# Substitutions in a minibinder against a DUF1877 family protein

The target was a DUF1877 family protein from Actinomycetes.

Target sequence: MAWDGRQDAAVSIIVEFFVAPDDAAAAGVLDAGPEGVFESVPFGNFVAGTAVIEWESILTGRASADLVALGMPRIVADARDGGLSLVFAFSSALRSELAAADDARLDRVASEWARRDAVDGDAFDPEMARIILDDVAGLARLAEQDDHEVYCRLA

Starting binder sequence: MKARTALFFFLLAVRIMAELDKEKRRRLFYIILELYLYMKDNLTDEEIREIIEKIKKMSPEEAYEYITEFYDRVFN

All structures and binding outcomes described here were predicted computationally, and none was measured in an experiment.

## 1. L37F/E53Q

Binder L37, in helix 2, rested against target T50, while binder E53, in helix 3, had no stable contact. The L37F/E53Q variant's predicted grip on the target was looser than before, and the starting design remained the running best. The variant could not be placed reliably. A phenyl ring may have been too bulky beside target T50, but neither substitution was tested alone.

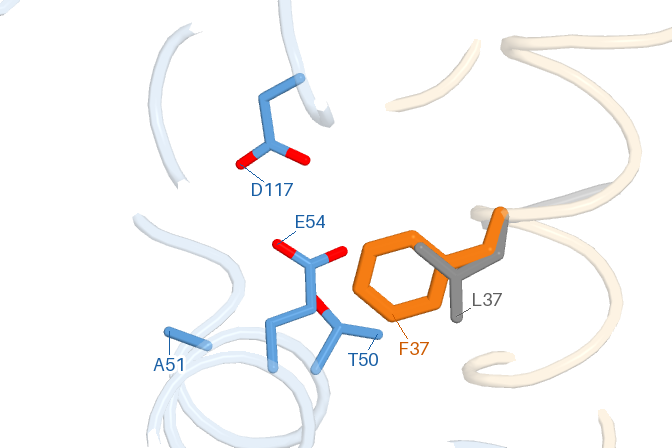
L37F, overlaid on the earlier design's pose, near target T50, A51, E54 and D117, with the old side chain gray, the new one orange and target residues blue. These views use one predicted model apiece and draw its polar contacts as dashes; the description keeps to bonds found in a majority of the models.

## 2. M1S/R4E

The binder's N-terminal M1 grazed target residues V119 to D122, and its R4, in helix 1, formed a salt bridge with D122. Set against the running best, the variant's computed affinity came out ahead, and both substitutions were kept. Binder S1 lay against target D122 and E4 had no stable partner, while binder K2 gained a salt bridge with target D120 and binder K40 reached target V119. These gains may have outweighed the lost bridge.

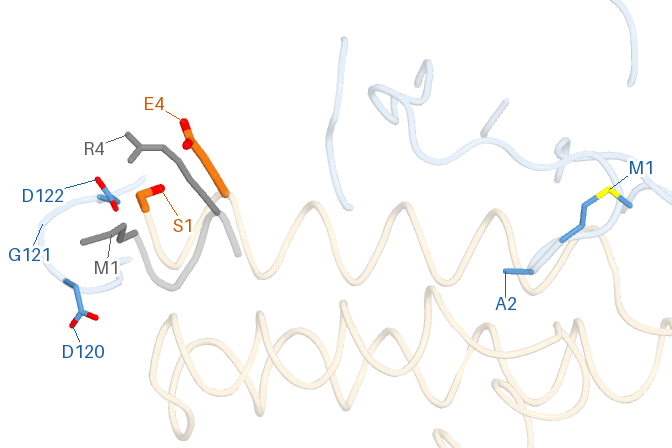
M1S/R4E with target M1, A2, D120, G121 and D122.

## 3. F10I/E34W

Binder F10, in helix 1, contacted target V47, and binder E34, in helix 2, contacted target V68. With the binder carrying F10I/E34W, affinity was predicted to fall sharply, and the pair was dropped. No dependable binding geometry emerged. Loss of the aromatic ring at position 10, crowding by tryptophan at 34, or both could have been responsible.

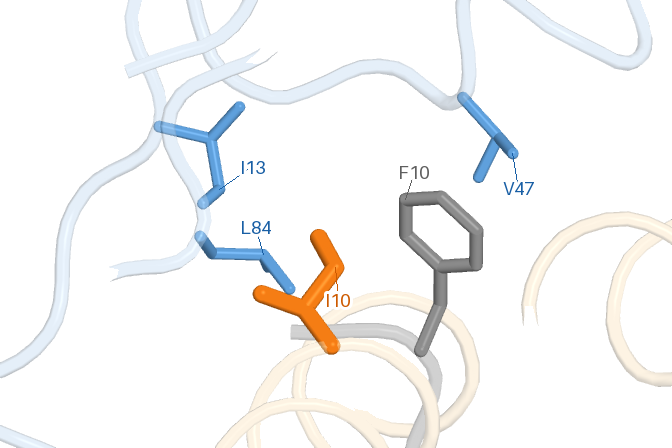
F10I with target I13, V47 and L84.

## 4. L7F/K40I

Binder L7, in helix 1, brushed target N45, F46 and V47. Binder K40, in helix 2, formed a salt bridge with target D117 and touched V119. In the L7F/K40I variant, modelled recognition of the target was poorer, and the running best stood. F7 settled more fully against the same target loop, but I40 kept only V119. Contacts from binder K2 to target D120 and binder F8 to target V11 also disappeared, so the added packing probably failed to repay the lost interactions.

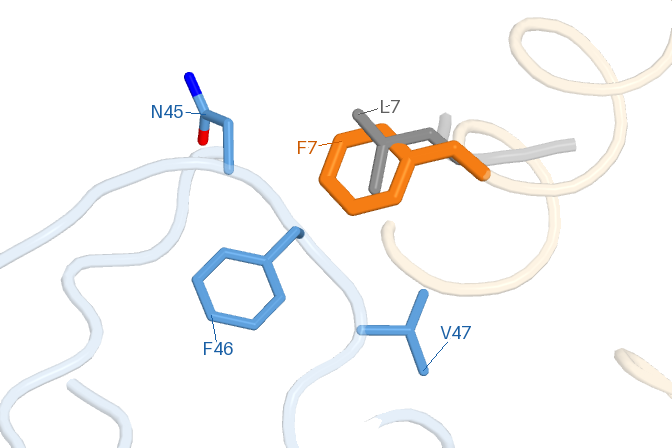
L7F with target N45, F46 and V47.

## 5. Y30H

Binder Y30, in helix 2, lay against target M72, P73 and I75 and hydrogen-bonded to the P73 backbone. Predicted affinity following Y30H turned out essentially unchanged, and tyrosine was retained. H30 bonded to the backbone of target G71 and P73 and contacted G71 and I75, suggesting that a smaller polar ring could do similar work in this setting.

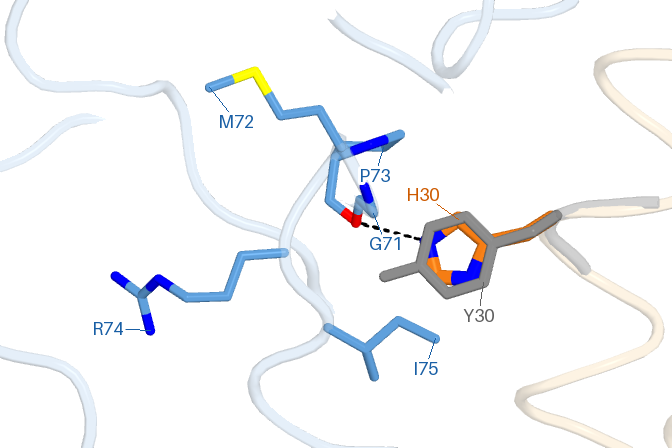
Y30H with target G71, M72, P73, R74 and I75.

## 6. F29W/Y36H

In binder helix 2, F29 contacted target P73, I75 and L86, and Y36 contacted target V47 and T50. In the presence of F29W/Y36H, modelled binding appeared enhanced, and this design became the running best. W29 kept the old partners and also reached target G49, F88 and L154, while H36 kept its packing and added a hydrogen bond to target T50. The larger indole plausibly filled a hydrophobic patch, and histidine suited the threonine hydroxyl, but this design did not separate their contributions.

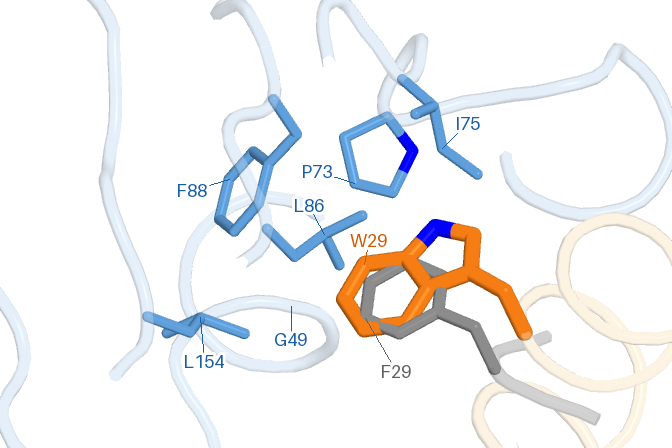
F29W with target G49, P73, I75, L86, F88 and L154.

## 7. R15K/H36Y

Binder R15, in helix 1, lay against target W3 and L84, and binder H36 touched target V47 and hydrogen-bonded to T50. The variant's computed grip was looser than before, so neither substitution was adopted. K15 kept only target L84, and Y36 retained the packing without the hydrogen bond. Either loss could have accounted for the decline.

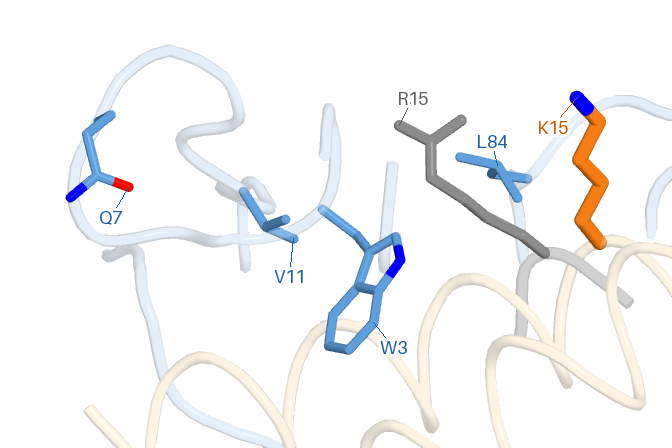
R15K with target W3, Q7, V11 and L84.

## 8. E19L/E34R

Binder E19, in helix 1, made marginal contact with target G82, and binder E34 leaned on target V68. The variant's predicted affinity came out far behind that of the running best, and it was discarded. Its placement was too uncertain for contacts to be assigned. Together with design 3, this hinted that large side chains fitted poorly at position 34, although both designs carried a second substitution.

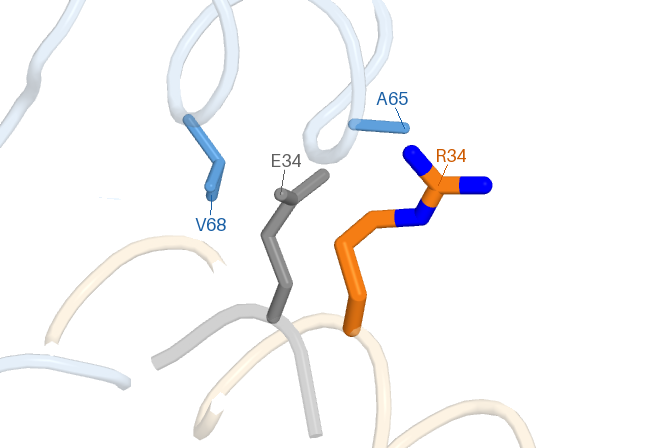
E34R with target A65 and V68.

## 9. E19T/R26P

Binder E19 skimmed target G82, while binder R26, in helix 2, rested on target I75 and formed a salt bridge with D78. With E19T/R26P in the binder, affinity was expected to fall steeply, and the pair was rejected. Neither new residue held a stable contact, and binder K22 came near the like charge of target R80. Proline was the likelier cause, since it removed a salt bridge and tends to disrupt helices.

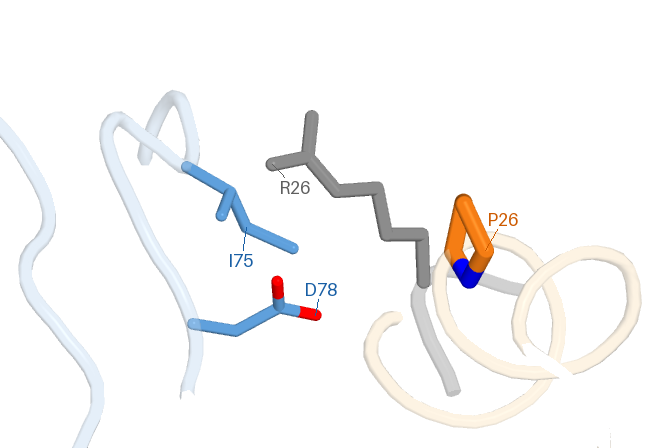
R26P with target I75 and D78.

## 10. W29K/Y30R

Binder W29 covered target G49, P73, I75, L86, F88 and L154. Its neighbor Y30 contacted target V68, G71 and M72 and bonded to the backbone of G71 and P73. In the W29K/Y30R variant, predicted recognition was much poorer, and both aromatic residues were retained. The complex could not be modelled with confidence. Flexible, charged side chains were presumably ill suited to this largely nonpolar surface.

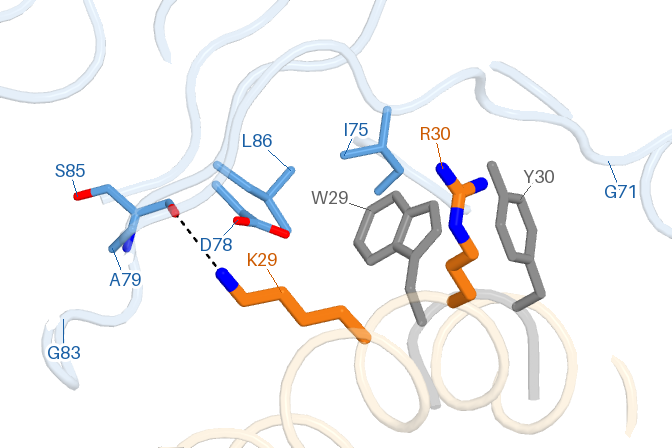
W29K/Y30R with target G71, I75, D78, A79, G83, S85 and L86.

## 11. L7Y

In the running best, binder L7 contacted target N45 and F46. Computed affinity following L7Y turned out about the same, and leucine stayed. Y7 additionally reached target V47, and other helix 1 contacts shifted: binder F10 and V14 gained target I13, whereas binder L12 and R15 lost target W3. The ring seemed to be tolerated, with gains and losses roughly cancelling.

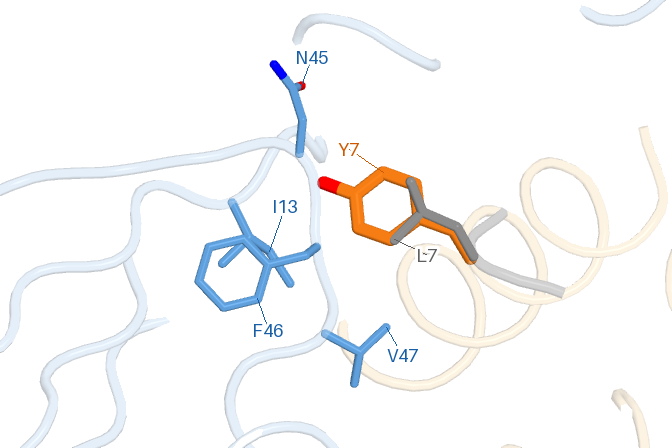
L7Y with target I13, N45, F46 and V47.

## 12. Y30H

Binder Y30, now accompanied by W29 and H36, touched target V68, G71 and M72 and hydrogen-bonded to the backbone of G71 and P73. In the presence of Y30H, predicted binding appeared greatly diminished, and the substitution was not kept. H30 touched only target G71 and made no backbone bonds. The contrast with design 5 suggested a dependence on context: beside the bulkier W29, the shorter histidine may no longer have reached its bonding partners.

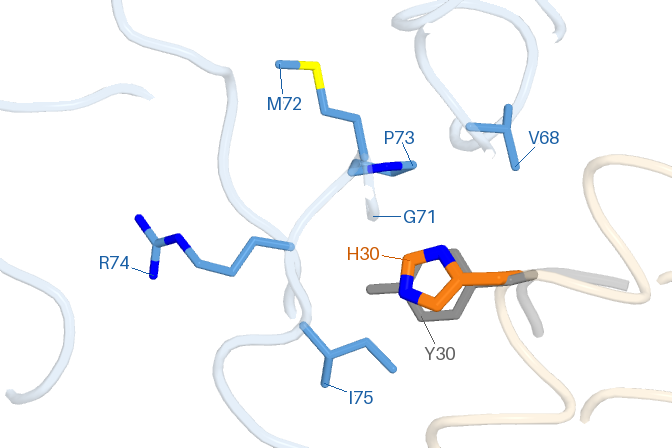
Y30H with target V68, G71, M72, P73, R74 and I75.

## 13. R15K

Binder R15, which contacted target W3 and L84, was this time replaced alone. The R15K variant's modelled grip was neither appreciably tighter nor looser than before, and the running best stood. K15 kept target L84 and lost W3, apparently at little cost. This pointed to H36Y as the source of the decline in design 7.

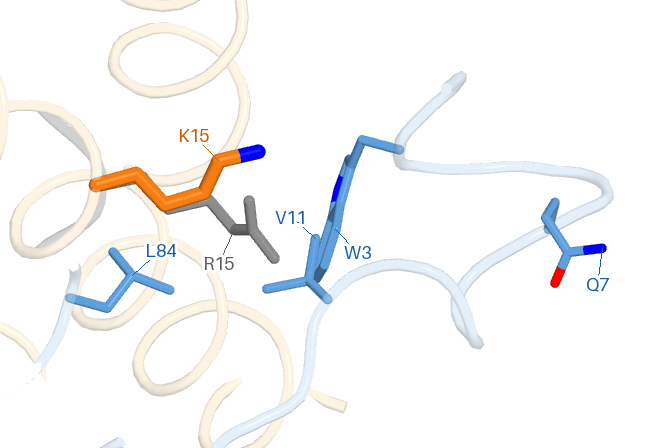
R15K beside target W3, Q7, V11 and L84.

## 14. H36Y/M58L

Binder H36 sat against target V47 and T50, hydrogen-bonding to the latter, and binder M58, in a loop, only grazed target M1. Set against the running best, the variant's predicted affinity came out behind, and it was dropped. L58 had no stable contact. Y36 exchanged the bond to target T50 for one to D117, and binder K40 lost a salt bridge with target E54. As in design 7, histidine seemed the better match for this site.

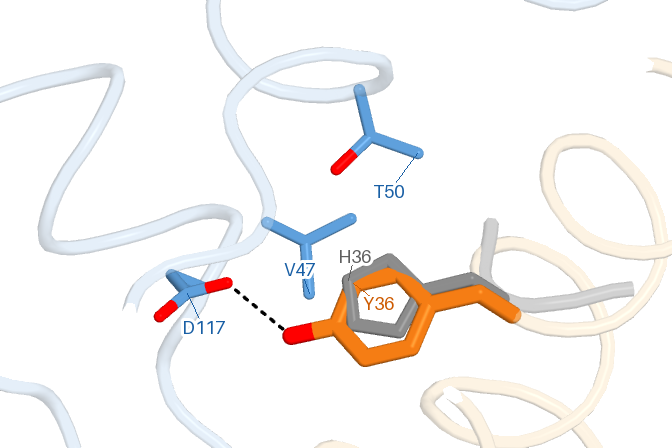
H36Y with target V47, T50 and D117.

## 15. L11V/K40R

Binder L11, in helix 1, contacted target V11, S12 and I13, and binder K40 formed salt bridges with target E54 and D117. With the binder carrying L11V/K40R, affinity was predicted to rise, and both substitutions were carried forward. The new valine contacted target V11, I13 and L84, while R40 kept both bridges and also lay against target R116. Arginine's broad charged group may have spanned the acids more readily, and valine may have let helix 1 settle toward target L84, but neither effect was isolated.

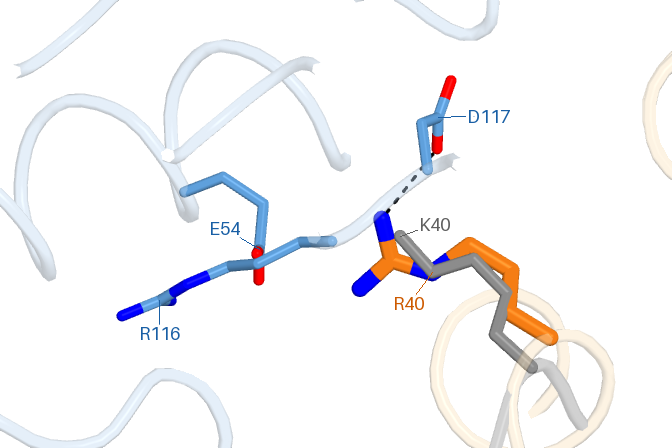
K40R with target E54, R116 and D117.

## 16. V14L/R15K

Binder V14 and R15, adjacent in helix 1, both rested on target L84. In the V14L/R15K variant, computed recognition of the target was better, making it the running best. K15 stayed on target L84, while L14 only brushed target I13 and L84, so the contacts did not explain the gain. Because R15K alone had been neutral in an earlier background, the larger hydrophobic residue at 14 was the likelier contributor.

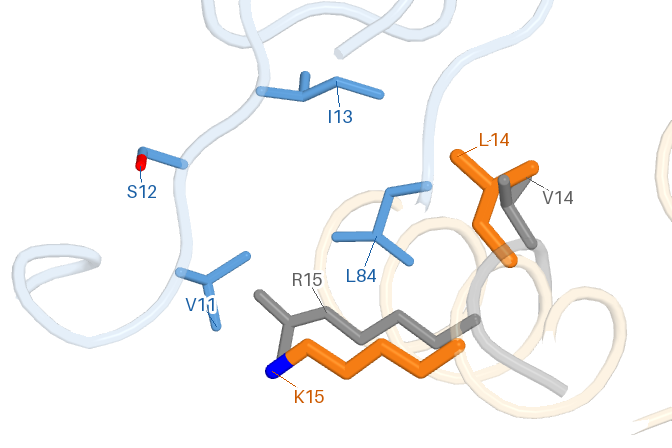
V14L/R15K with target V11, S12, I13 and L84.

## 17. E34A

Binder E34 lay against target V68 and had no salt-bridge partner on the target. Predicted affinity following E34A turned out higher, and the substitution was kept. A34 scarcely reached target V68. Binder L14 settled onto target L84, while binder F10 and Y30 lost contact with target L154 and V68, respectively. Alanine probably helped by removing a charge from beside a nonpolar residue and by favoring the helix, a reading compatible with the declines in designs containing E34W or E34R.

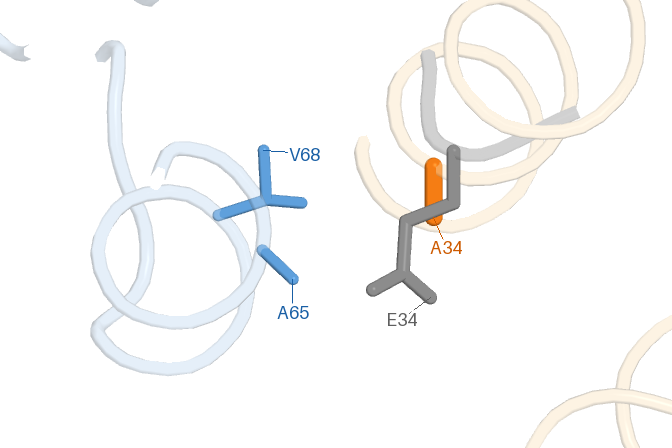
E34A with target A65 and V68.

## 18. T5S/L14V

In binder helix 1, T5 lightly touched target W3, and L14 contacted target L84. In the presence of T5S/L14V, modelled binding appeared strongly diminished, and neither substitution was adopted. S5 had no stable contact, V14 only grazed target L84, and binder R25 approached the like charge of target R80. Together with design 16, this suggested that leucine's reach mattered, although a cost from T5S could not be excluded.

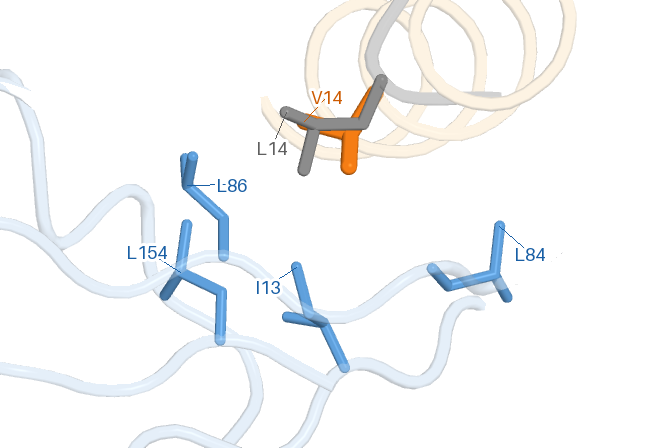
L14V with target I13, L84, L86 and L154.

## Final design and predicted preferences of the target

The best design overall was design 17, carrying M1S/R4E/L11V/V14L/R15K/F29W/E34A/Y36H/K40R. It was predicted to bind far better than the starting design, and its interface was modelled with confidence.

Final binder sequence: SKAETALFFFVLALKIMAELDKEKRRRLWYIILALHLYMRDNLTDEEIREIIEKIKKMSPEEAYEYITEFYDRVFN

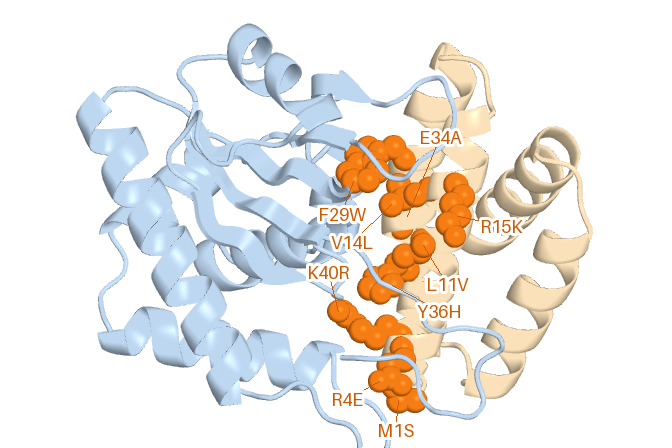
The final complex, with the target pale blue, the binder pale orange and side chains that differ from the start shown as orange spheres.

The predictions favored an interface centered on binder helix 2. Tryptophan at 29 covered the hydrophobic patch around target P73, I75, L86, F88 and L154, and alongside it tyrosine at 30 reached the target backbone. Polar residues flanked this core: binder R26 paired with target D78, binder H36 bonded to target T50, and a positive residue at 40, finally arginine, bridged target E54 and D117. Binder L33 and L37 supplied packing around target T50, and position 34 favored small, uncharged alanine, the only gain traced to a single substitution.

On binder helix 1, the predictions favored nonpolar side chains facing target V11, I13, V47 and L84, with phenylalanine at 10, valine at 11 and leucine at 14. Position 7 accepted leucine or tyrosine, and position 15 arginine or lysine. The predictions disfavored histidine at 30 once W29 and H36 were present. On the less direct evidence of paired substitutions, they also argued against positive charges at 29 and 30, proline at 26, bulky residues at 34 or 37, tyrosine at 36, smaller residues at 10 or 14, and loss of the charge at 40.